# Antibody substitutions against the protease Prp

The target is the bacterial ribosomal processing cysteine protease Prp.

Target sequence: MINIAIERDKGGRIVAFRVRGHAGYATYGKDIVCAAVSALTQAAIIGLEEYLALEPTVVIEPGLLECTLKERPEGLAAQVDAILETMLLGLGGVAAEYPDCVCIIEGEVD

Starting antibody Fv, with heavy (HC) and light (LC) chains each numbered sequentially: VH: QVQLVQSGAEVKKPGASVKVSCKAFGYTYRRYYIHWVRQAPGQGLEWVGWINMYYGKTNYAQKFQGRVTMTRDTSISTAYMELSRLRSDDTAVYYCARPSVSSLALAIWGQGTMVTVSS VL: DIQMTQSPSSVSASVGDRVTIACRASESISDDLNWYQQRPGKAPQLLIYAADTLESGVPSRFSGSGSGTDFTLTINSLQPEDFATYYCQQDYTARFTFGGGTKLEIK

All structures and binding outcomes here are computed predictions, not laboratory measurements.

## Step 1: HC R31K

Q: What does HC R31K do in CDR-H1?

A: It ranks far worse than the starting sequence. The arginine lies against target L88 and I104 and holds target E106 through a salt bridge and backbone hydrogen bonding. With lysine, the antibody cannot be placed reliably. Lysine keeps the positive charge, so arginine's reach and flat guanidinium group probably matter too.

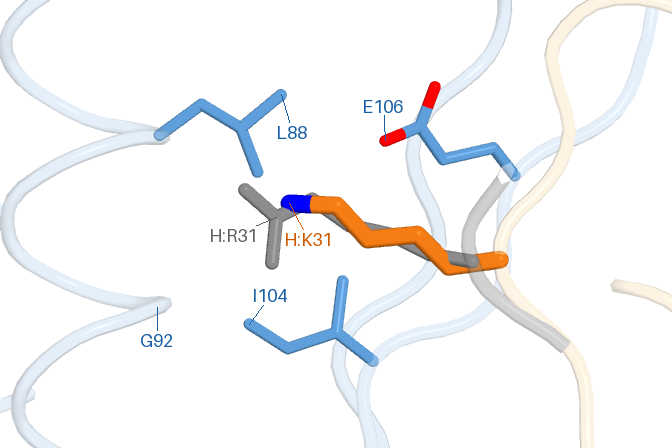
HC R31K, with the old side chain in gray, the new one in orange, and target L88, G92, I104 and E106 in blue. Only one of the repeated predictions is pictured each time, with dashes for its possible hydrogen bonds; only those that persist from model to model count as bonds in the text.

## Step 2: HC S102F

Q: How does HC S102F fare in CDR-H3?

A: The predicted effect is strongly negative. Serine only grazes target R18, and the phenylalanine variant yields no dependable model of the complex. There may be too little room here for an aromatic ring.

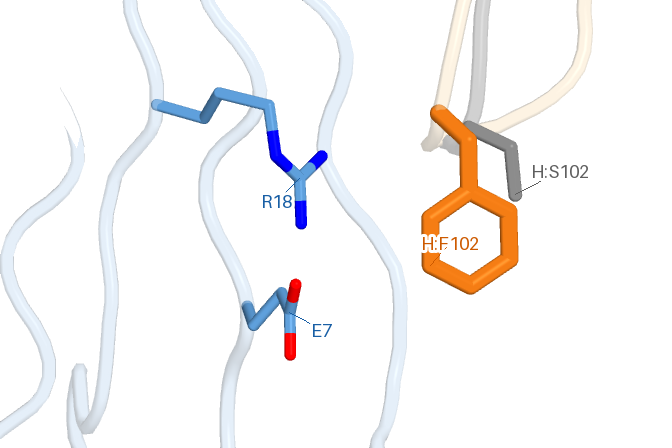
HC S102F beside target E7 and R18.

## Step 3: HC R30Y

Q: What follows from HC R30Y in CDR-H1?

A: It is predicted to diminish binding sharply, so the starting design remains the parent sequence. Arginine makes only marginal contact with target E106, yet tyrosine leaves the binding mode uncertain. Losing a positive charge near that glutamate may contribute, but the contact alone does not explain so large a drop.

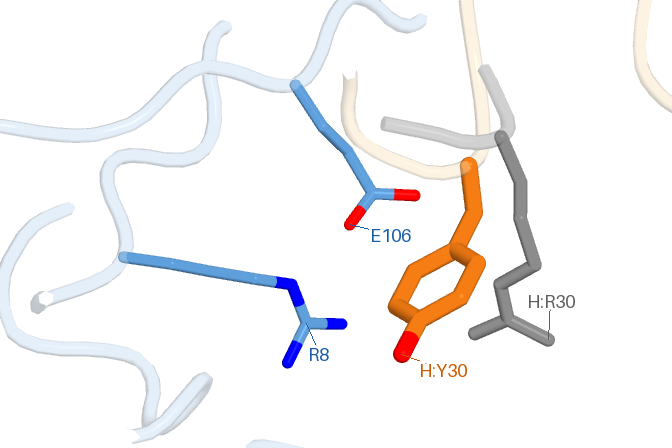
HC R30Y near target R8 and E106.

## Step 4: HC Y29N

Q: How does HC Y29N, also in CDR-H1, compare?

A: It ranks far better and becomes the parent sequence. Tyrosine rests against target R8, E106, G107 and E108, whereas asparagine keeps only the contact with E106. A broader footprint is thus not always favored. The smaller polar side chain may let the loop settle more comfortably along this target strand.

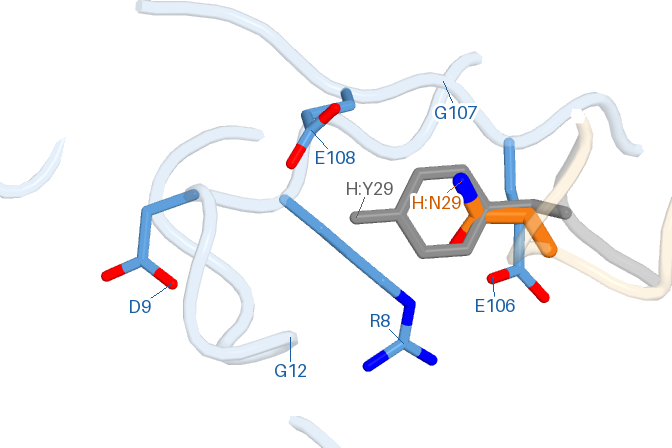
HC Y29N with target R8, D9, G12 and E106 to E108.

## Step 5: LC D31S

Q: What happens with LC D31S in CDR-L1?

A: The ranking is about the same, and aspartate stays. Neither side chain contacts the target consistently in this background, which fits the indifference to losing the charge.

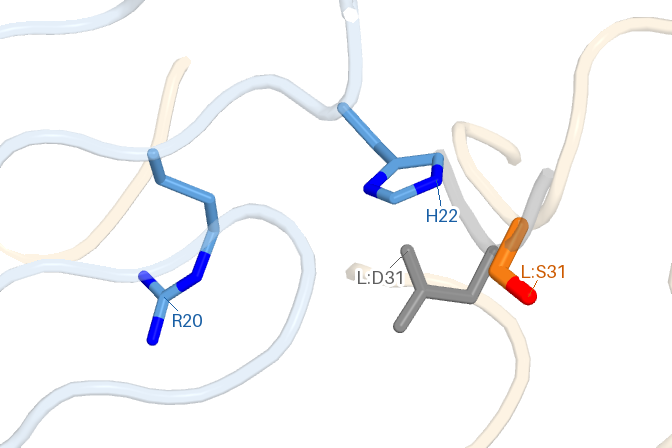
LC D31S with target R20 and H22.

## Step 6: HC S103V

Q: What is the effect of HC S103V in CDR-H3?

A: The variant ranks far worse. Valine brushes target N3 and I105 just as serine does, but the backbone hydrogen bond between HC V101 and target R18 disappears. The bulkier side chain may shift the loop and disturb its neighbor.

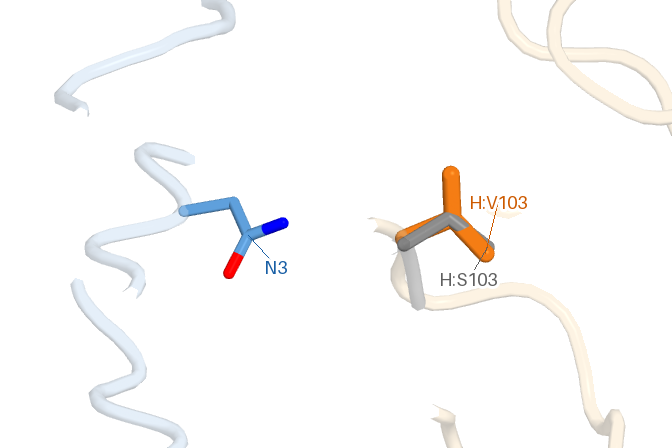
HC S103V next to target N3.

## Step 7: HC S103N

Q: How does HC S103N fare at the same position?

A: Its predicted effect is negative, though less so than valine's. The light contact with target N3 and I105 persists, and the bond between HC V101 and target R18 is again lost. Since polar and nonpolar replacements share this loss, serine's small size is probably what suits the site.

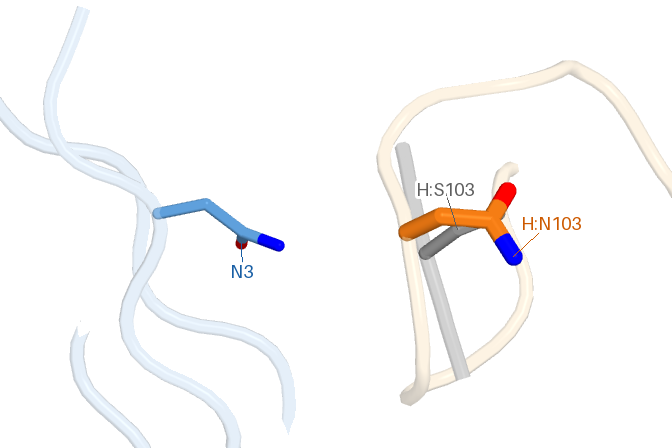
HC S103N next to target N3.

## Step 8: LC Y92N

Q: What does LC Y92N do in CDR-L3?

A: Predicted binding is essentially unchanged, and tyrosine is retained. It leans on target H22 and forms a main-chain hydrogen bond with target M1, while asparagine merely skims M1. Those interactions appear dispensable.

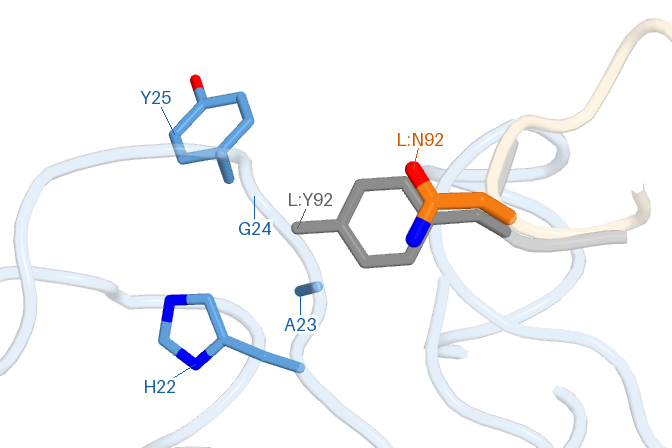
LC Y92N with target H22, A23, G24 and Y25.

## Step 9: HC W50H

Q: Where does HC W50H in CDR-H2 rank?

A: It ranks worse than the parent sequence. Tryptophan sits against P99 in a target loop, but histidine makes no lasting contact. Aromatic faces pair well with proline, and the smaller ring probably cannot span the gap.

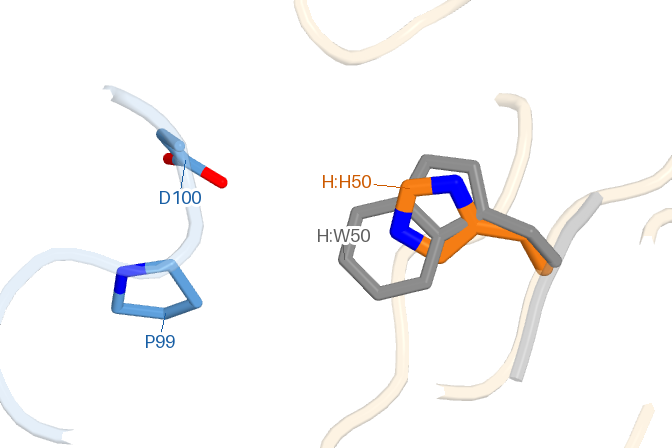
HC W50H near target P99 and D100.

## Step 10: HC Y55N

Q: What follows from HC Y55N in CDR-H2?

A: It is predicted to boost binding and joins HC Y29N in the parent sequence. Tyrosine presses against G92 and A96 on a target helix and hydrogen bonds to the G92 backbone. Asparagine only just reaches target A96. The lost contacts do not explain the gain, although a smaller residue may ease the fit of the surrounding loop.

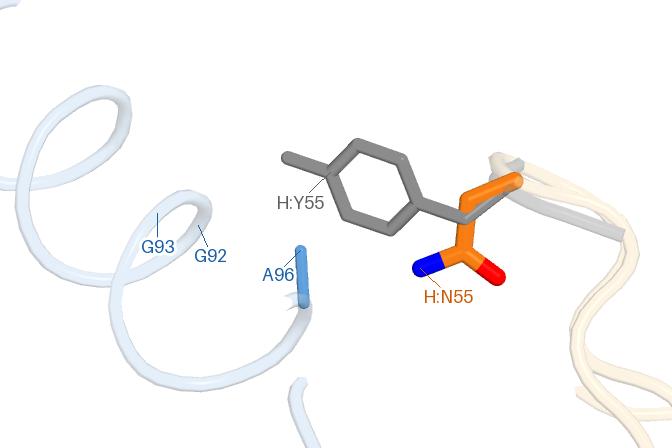
HC Y55N beside target G92, G93 and A96.

## Step 11: HC Y33L

Q: How does HC Y33L in CDR-H1 compare?

A: The predicted effect is large and negative. Tyrosine covers C103 and I105 on a target strand, while leucine reaches only C103. Hydrophobic character alone seems insufficient without the length and breadth of the ring.

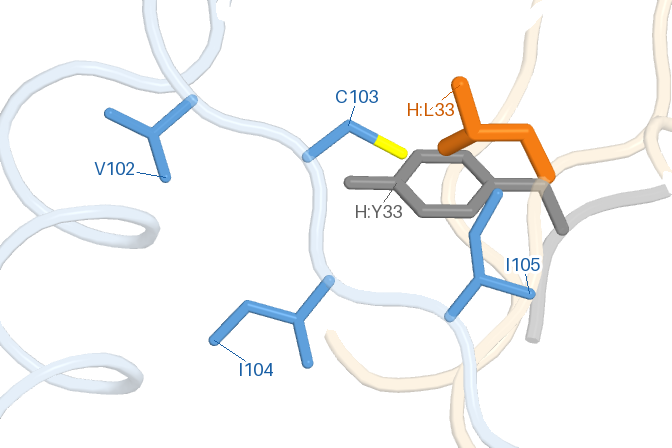
HC Y33L with target V102, C103, I104 and I105.

## Step 12: HC R98W

Q: What happens with HC R98W at the base of CDR-H3?

A: This substitution ranks far worse. Arginine has a glancing contact with target E106, and tryptophan has no consistent contact at all. That difference is small, so lost electrostatic attraction or a distorted loop may be responsible.

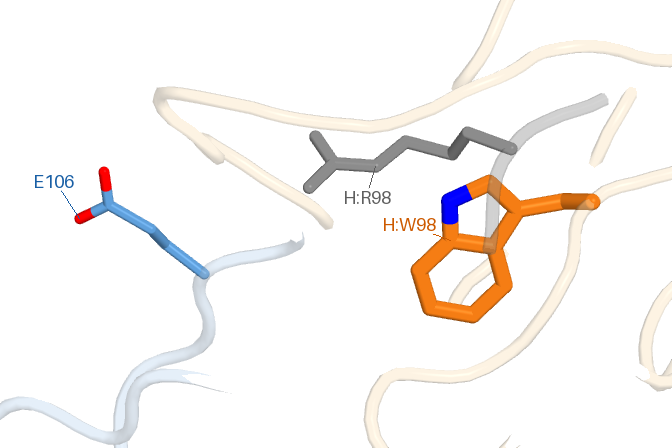
HC R98W near target E106.

## Step 13: HC Y27R

Q: What is the effect of HC Y27R in CDR-H1?

A: The predicted effect is neutral, and the substitution is not carried forward. Like tyrosine, arginine lies against target E108. It adds a hydrogen bond to the backbone of target K10, and HC N29 gains one to the backbone of target E108. The cost of ordering and desolvating polar groups may offset these bonds.

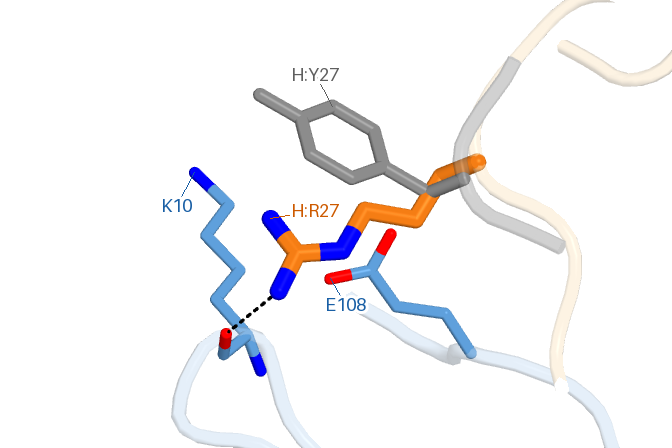
HC Y27R with target K10 and E108.

## Step 14: HC N52D

Q: Where does HC N52D in CDR-H2 rank?

A: It ranks about level with the parent sequence, which is kept. Aspartate adds a negative charge with little change of shape, and neither residue steadily engages the target.

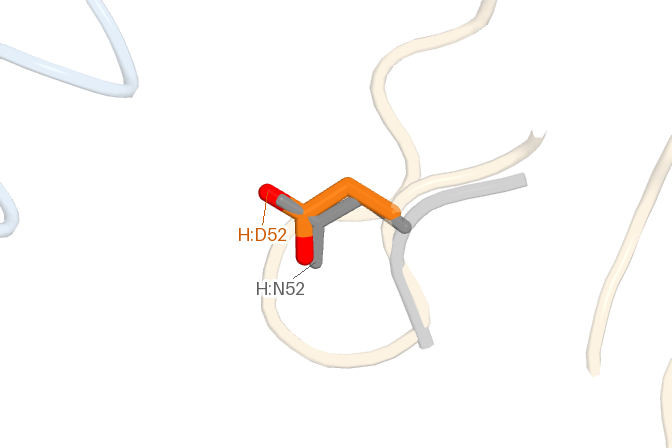
HC N52D, with no target residue close enough to be drawn.

## Step 15: HC Y33N

Q: What does HC Y33N do in CDR-H1?

A: It is predicted to diminish binding greatly. Where tyrosine packs against target C103 and I105, asparagine retains only a faint contact with C103. Together with the leucine result, this suggests that the patch needs a large aromatic side chain.

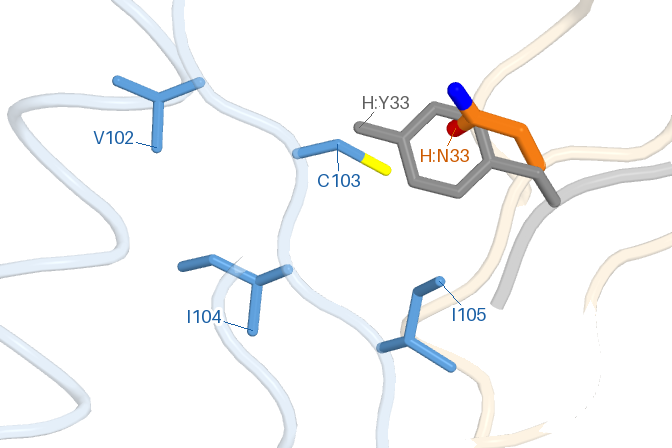
HC Y33N with target V102, C103, I104 and I105.

## Step 16: HC S100I

Q: How does HC S100I fare in CDR-H3?

A: The ranking hardly moves, and serine stays. Both residues only graze target I105, so the added hydrophobic bulk apparently finds no further surface to cover.

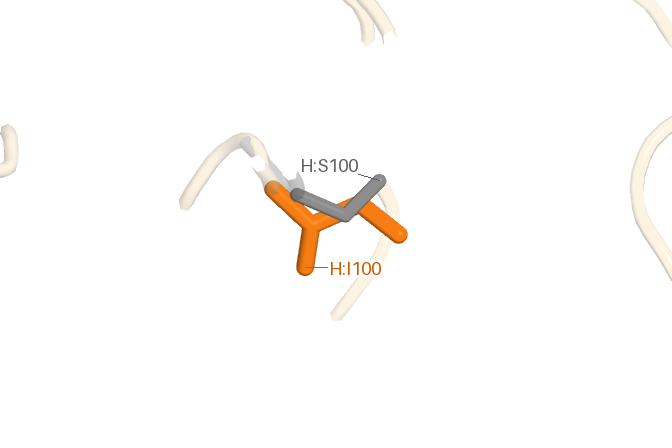
HC S100I, with no target residue near enough to be shown.

## What Prp wants from a binder

The best design carries HC Y29N + HC Y55N and ranks far better than the start, with a confidently modelled interface.

Final sequence: VH: QVQLVQSGAEVKKPGASVKVSCKAFGYTNRRYYIHWVRQAPGQGLEWVGWINMYNGKTNYAQKFQGRVTMTRDTSISTAYMELSRLRSDDTAVYYCARPSVSSLALAIWGQGTMVTVSS VL: DIQMTQSPSSVSASVGDRVTIACRASESISDDLNWYQQRPGKAPQLLIYAADTLESGVPSRFSGSGSGTDFTLTINSLQPEDFATYYCQQDYTARFTFGGGTKLEIK

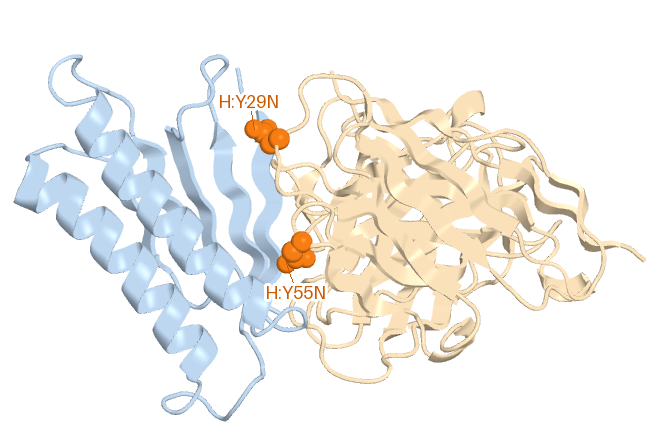
The final complex, with the target in pale blue, the antibody in pale orange, and the HC N29 and HC N55 side chains as orange spheres.

The predictions favor a heavy chain that grips the target strand from C103 to E108. The clearest preferences are arginine at HC 31, pairing with target E106, and tyrosine at HC 33, covering target C103 and I105. Lysine at the former, and leucine or asparagine at the latter, rank far worse. Nonpolar HC P99, V101 and L104 also gather around target I105, while HC K57 and N59 hydrogen bond to target A96 and D100, respectively, though no step tests these positions.

Around this core, the predictions favor asparagine over tyrosine at HC 29 and 55, and serine over the larger residues tried at HC 102 and 103. They disfavor trading the arginines at HC 30 and 98 for aromatics, however slight their contacts look. Tryptophan is preferred to histidine at HC 50, although its contact with target P99 is not prominent in the final model.

HC 27, 52 and 100 and LC 31 and 92 tolerate the substitutions tried, without predicted gain. LC D31 and D32 form salt bridges with target R20 in the final model, however, so the earlier tolerance at LC 31 may not carry over.